The target is the enamine deaminase RidA: MQRRLISSGSPFEKPIGFSRAVRVGNTIAVSGTAPIAPGGGTAYPGDLYRQTLTCIEIIKDAIEKAGGGLEDVIRTRIMLVDITRWQEAASAHGKFFGDIRPASTFVEVSRFIDADWLVEMEADCVVA

The starting binder is a nanobody (VHH): QVKLEESGGGSVQTGGSLRLTCAASGRIDETYAFGWFRQAPGKEREFVSGIFLLDGYTGYADSVKGRFTISRDNAKNTVDLQMNSLKPEDTAIYYCAAEDMRYPHYGPGENLYWGQGTQVTVSS

Residues are numbered sequentially along each chain, not by an antibody scheme. The site on RidA is mostly loops. Its stretch from S8 to I16, including P11 and F12, faces the binder's framework and CDR loops, while I36, G41, I113, D114 and W117 meet CDR3. Every structure and binding change here is computed, not measured.

## Trial 1: R102S/L112I

Binder R102 forms a salt bridge with target D114 and lies against I113, D114 and W117. Binder L112 rests on target P11. Is R102S/L112I predicted to be good or bad for binding?

Result: Bad. The variant has no reliable pose. Serine lacks arginine's reach and charge, a plausible cause, but either edit could be responsible. The starting design remains the current lead.

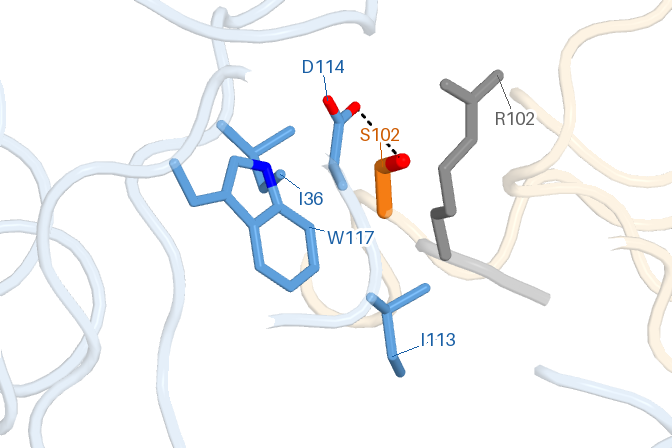
R102S beside target I36, I113, D114 and W117, with the old side chain gray, the new one orange and target residues blue. The close-ups each come from a single predicted structure, whose polar contacts are dashed; some don't hold up in repeat predictions, and the text doesn't count them.

## Trial 2: Y106N/G107S

In CDR3, Y106 leans on target I36 and G107 grazes target S8. How would Y106N/G107S change the modelled interaction?

Result: It likely wouldn't change it, and the current lead stays. N106 still meets I36, and S107 brushes target A37. That contact apparently does not require an aromatic ring.

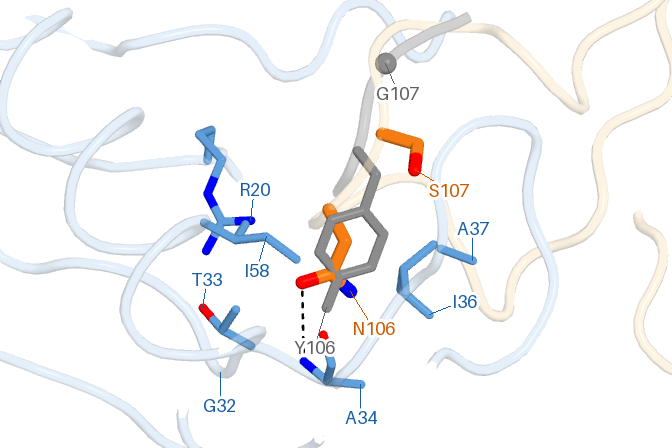
Y106N/G107S near target R20, G32, A34, I36, A37 and I58.

## Trial 3: F34Y/E99I

F34 in CDR1 scarcely reaches target F12. E99 in CDR3 hydrogen-bonds to target S10 and sits against S10 and F12. Which prediction fits F34Y/E99I: beneficial, detrimental or neutral?

Result: Detrimental. The model cannot place this variant with confidence. Isoleucine has no polar group to offer S10, though the hydroxyl added at position 34 could also matter.

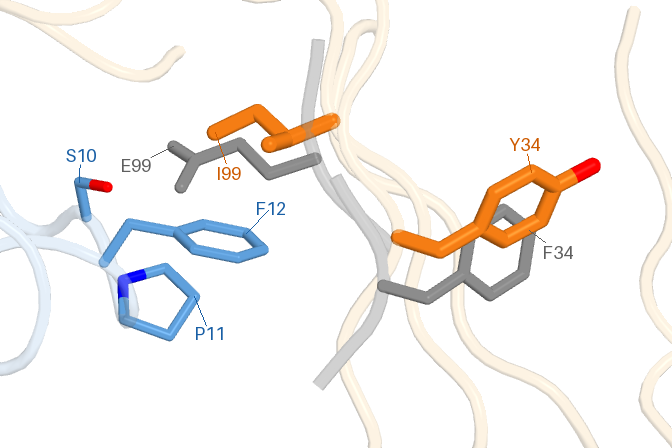
F34Y/E99I beside target S10, P11 and F12.

## Trial 4: G35F

G35, at the end of CDR1, makes only glancing contact with target F12. Should we expect G35F to be good or bad for binding?

Result: Very bad, with no dependable pose. Glycine has no side chain, and the space beside it may be needed to seat F12. A ring would probably crowd it.

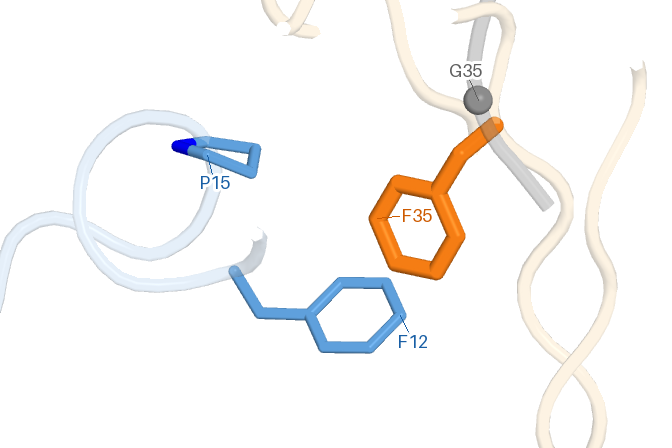
G35F near target F12 and P15.

## Trial 5: E99I

Now the binder's E99, which bonds to target S10 and contacts F12, changes alone. What would E99I do to the predicted interaction?

Result: It would weaken it, again leaving the pose uncertain. So E99I does harm without F34Y, probably because it puts hydrocarbon where the S10 hydroxyl needs a partner.

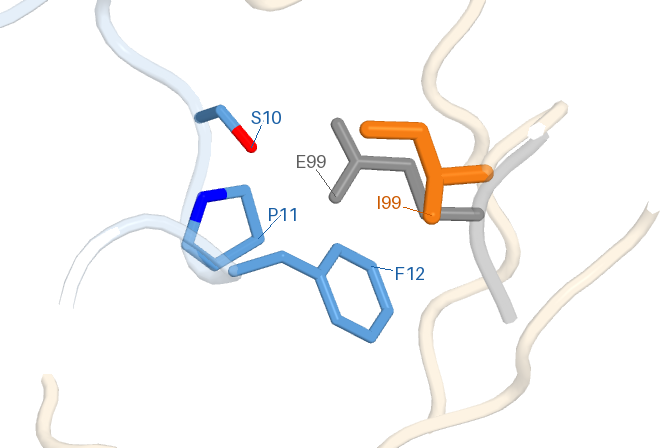
E99I beside target S10, P11 and F12.

## Trial 6: G35S

Binder G35 only skims target F12, and serine adds a small polar side chain. Is G35S expected to be beneficial, detrimental or neutral for binding?

Result: Detrimental, though less so than G35F. No trustworthy pose emerges. Even serine may be too large here, or the backbone may depend on glycine's flexibility.

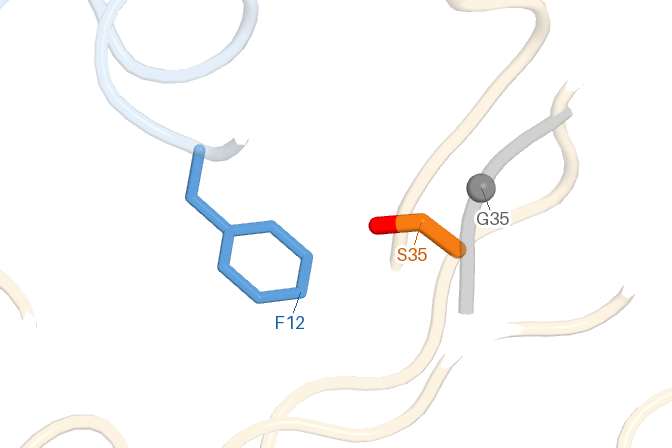
G35S beside target F12.

## Trial 7: R102H

Binder R102 pairs with target D114 and contacts I113 and W117. Is R102H good or bad for predicted binding?

Result: Bad, and the binder's position is unresolved. Histidine is shorter than arginine and mostly uncharged at neutral pH. Like serine, it probably cannot sustain the salt bridge.

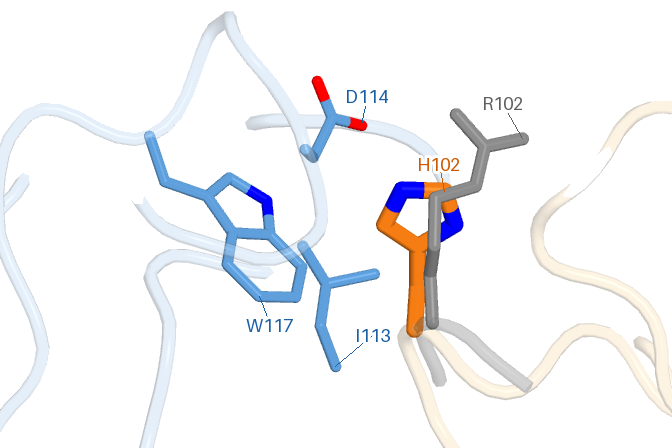
R102H beside target I113, D114 and W117.

## Trial 8: M101Y/N111L

In CDR3, M101 lies against target F12 and N111 just reaches target G40. How would M101Y/N111L alter the computed interaction?

Result: It would weaken it. Without a firm pose, the contacts cannot tell us why. A rigid ring replacing flexible methionine could disturb the loop, as could losing asparagine's polar group.

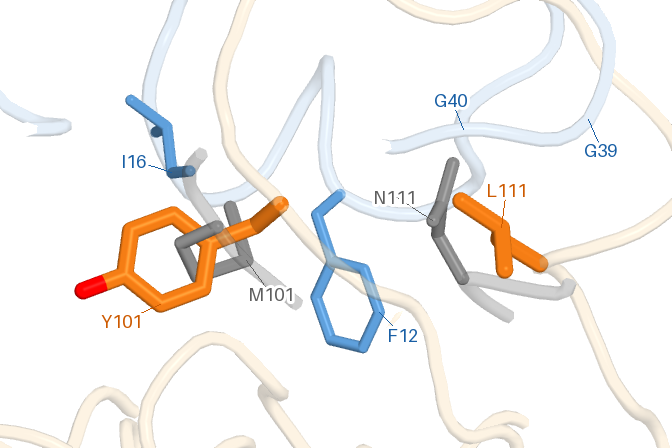
M101Y/N111L near target F12, I16, G39 and G40.

## Trial 9: G35L/H105Y

Binder G35 brushes target F12, while H105 in CDR3 lightly touches target S8 and R20. Choose a predicted effect for G35L/H105Y: beneficial, detrimental or neutral?

Result: Detrimental, with no convincing placement. Leucine fits the pattern of side chains faring poorly at position 35, so we cannot judge H105Y separately.

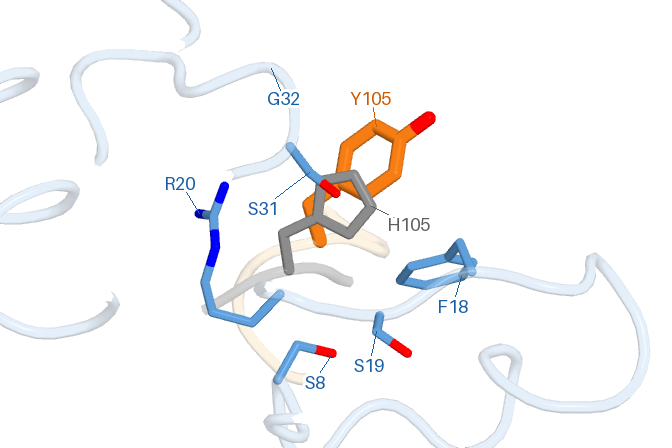
H105Y near target S8, F18, R20, S31 and G32.

## Trial 10: A33I/P104L

A33 in CDR1 contacts target F12, and P104 in CDR3 grazes target S8. Is A33I/P104L likely to be good or bad for modelled binding?

Result: Good, and this becomes the current lead. I33 stays against F12, while L104 reaches target F12, I16 and F18. Binder Y106 gains a backbone hydrogen bond with target A34 and contacts with I113 and W117. In exchange, binder E99 no longer packs against S10, M101 leaves F12, and R102 leaves W117.

Larger aliphatic side chains probably cover this hydrophobic patch better, and removing proline frees the CDR3 backbone. Neither edit can take the credit alone.

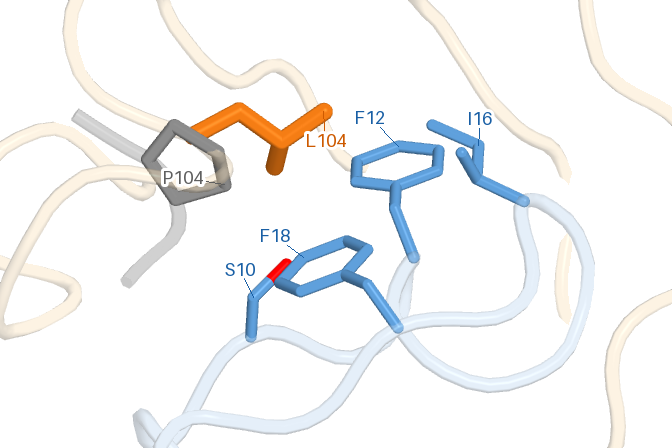
P104L beside target S10, F12, I16 and F18.

## Trial 11: F52A

F52 in CDR2 rests on target I16. How would F52A affect the predicted interaction?

Result: It would strengthen it, so F52A joins the current lead. A52 has no lasting target contact, but CDR3 adjusts. R102 regains target W117, and Y103 trades its hydrogen bond to target D114 for one to the G41 backbone. The backbone of L104 bonds to target S8. Y103 also leaves W117, and Y106 loses its backbone-to-backbone bond with A34.

Perhaps the ring was keeping CDR3 from settling. A residue can touch the target and still be a net cost.

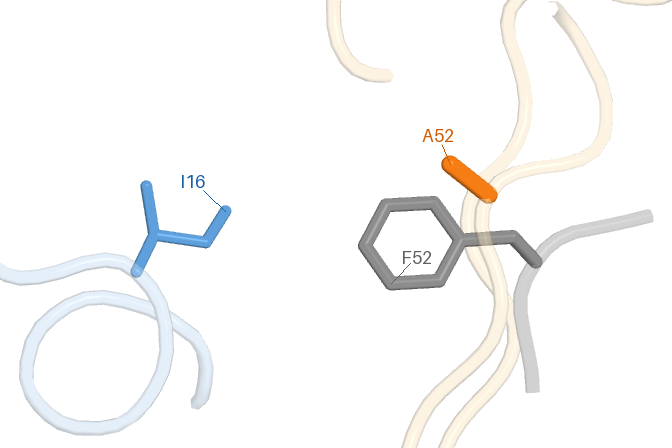
F52A beside target I16.

## Trial 12: L112Y

L112, late in CDR3, sits on target P11. Would you predict L112Y to be beneficial, detrimental or neutral?

Result: Detrimental. Y112 contacts target G9, S10 and P11 and hydrogen-bonds to the G9 backbone. Binder E99 packs against S10 again, and the H105 backbone bonds to target R20. However, binder Y106 loses target I58 and its bonds to the G32 and A34 backbones. The larger ring may gain local contacts by shifting the rest of the loop.

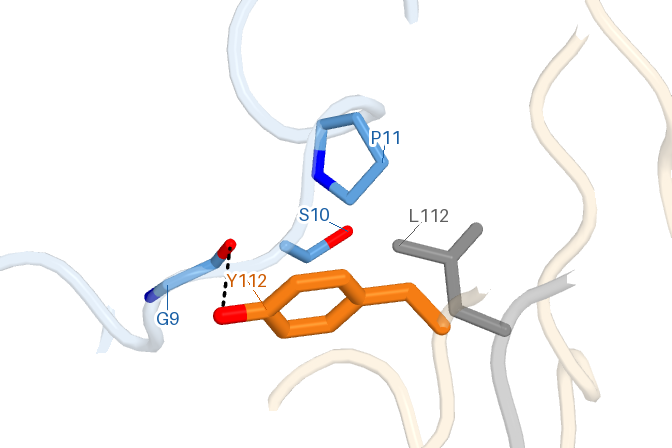
L112Y beside target G9, S10 and P11.

## Trial 13: E99L/L104P

Binder E99 bonds to target S10 and contacts F12. Binder L104 lies against target F12 and F18, with its backbone bonded to S8. Is E99L/L104P good or bad for computed binding?

Result: Very bad, and the model finds no secure pose. Leucine cannot bond to S10, while proline shrinks the hydrophobic surface and lacks a backbone NH. Both may contribute.

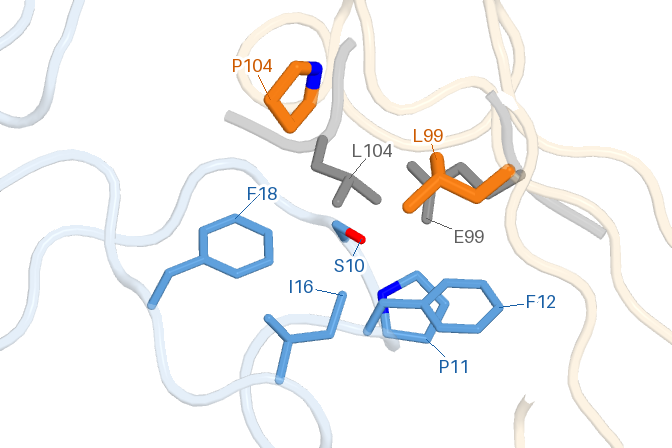
E99L/L104P near target S10, P11, F12, I16 and F18.

## Trial 14: E99Q

The binder's E99 still bonds to target S10 beside F12. How would E99Q change the interaction in the model?

Result: It would strengthen it greatly, and E99Q enters the current lead. Q99 keeps both contacts. Binder P108 now meets target G39 and G40, while Y106 lets go of target T33 and the G32 and A34 backbones.

These shifts alone do not explain so large a gain. Glutamine probably preserves the hydrogen bond without the cost of burying a charge beside F12. Isoleucine and leucine also remove the charge, but cannot make that bond.

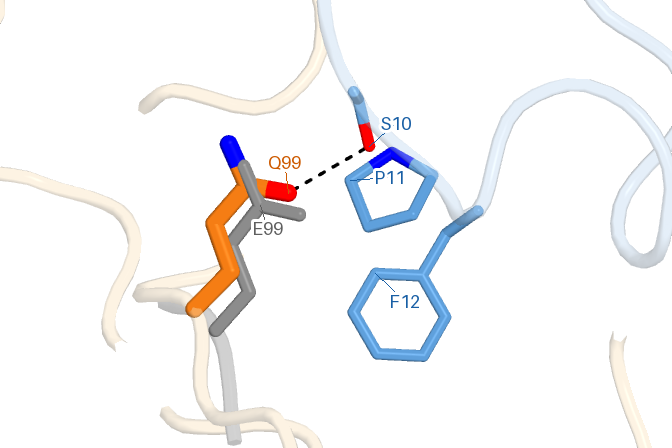
E99Q beside target S10, P11 and F12.

## Trial 15: G35K

Binder G35 remains at the edge of contact with target F12. Which label suits the predicted effect of G35K: beneficial, detrimental or neutral?

Result: Strongly detrimental, with no credible pose. Aromatic, small polar and charged replacements have each fared badly alone, suggesting that the problem is having any side chain here.

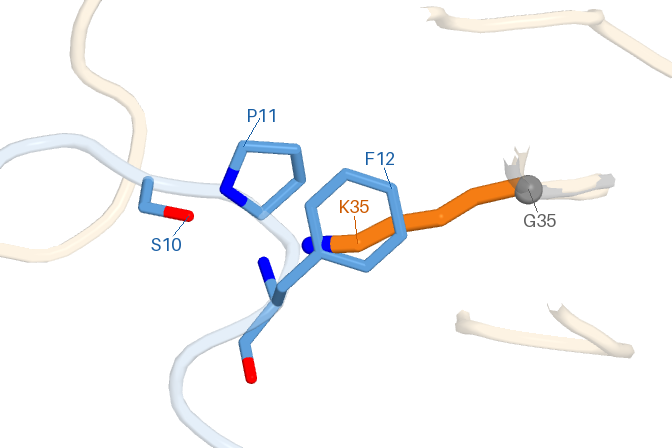
G35K, with the variant laid onto the earlier design's pose, near target S10, P11 and F12.

## Trial 16: L112Y

Binder L112 still contacts target P11, now in a design carrying Q99. Is L112Y predicted to be good or bad for binding in this setting?

Result: Very bad. Y112 touches target G9 and P11, this time without the hydrogen bond. Binder F37 gains target P15, binder A97 gains P11, and Y106 forms a backbone bond with target A34. But Y106 loses target I36 and I58, and P108 loses G39. Again, tyrosine seems to unseat CDR3 elsewhere.

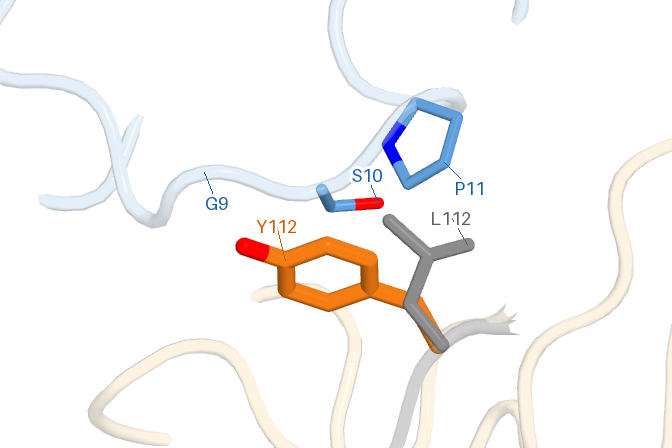
L112Y beside target G9, S10 and P11.

## What this target wants

The best design carries A33I/F52A/E99Q/P104L. It has a confidently modelled interface and is predicted to bind far better than the start.

Its sequence is: QVKLEESGGGSVQTGGSLRLTCAASGRIDETYIFGWFRQAPGKEREFVSGIALLDGYTGYADSVKGRFTISRDNAKNTVDLQMNSLKPEDTAIYYCAAQDMRYLHYGPGENLYWGQGTQVTVSS

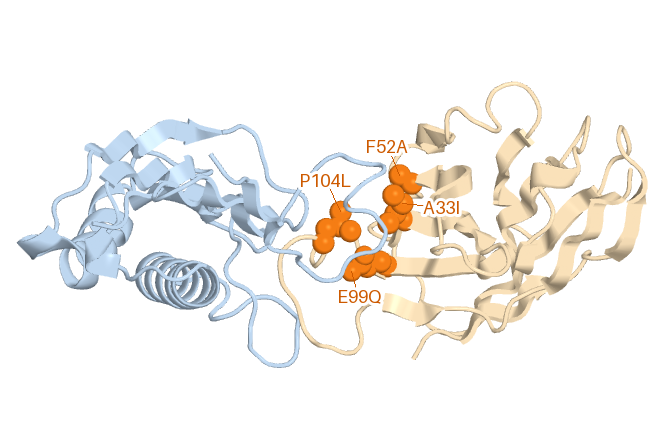
The whole final complex, with the target pale blue, the binder pale orange and the side chains that differ from the start as orange spheres.

The predictions favor a hydrophobic cradle for target P11, F12, P15 and F18, built from binder I33, F37, F47, L104, L112 and W114. Of these, I33 and L104 are supported as a pair, and the framework residues are untested. Position 99 does best with a neutral hydrogen-bonding side chain facing target S10. Position 102 favors arginine, long and positive, to reach target D114 and lie along I113 and W117.

The rest of CDR3 extends the interface: Y103 and H105 bond to the backbones of target G41 and G32, Y106 meets I36 and I58, and P108 rests on G39 and G40. Position 106 appears more forgiving, at least in the starting design.

The predictions also favor glycine at binder position 35 and alanine over phenylalanine at 52. They argue against aliphatic side chains at 99, shorter uncharged ones at 102 and tyrosine at 112, even when it adds contacts of its own.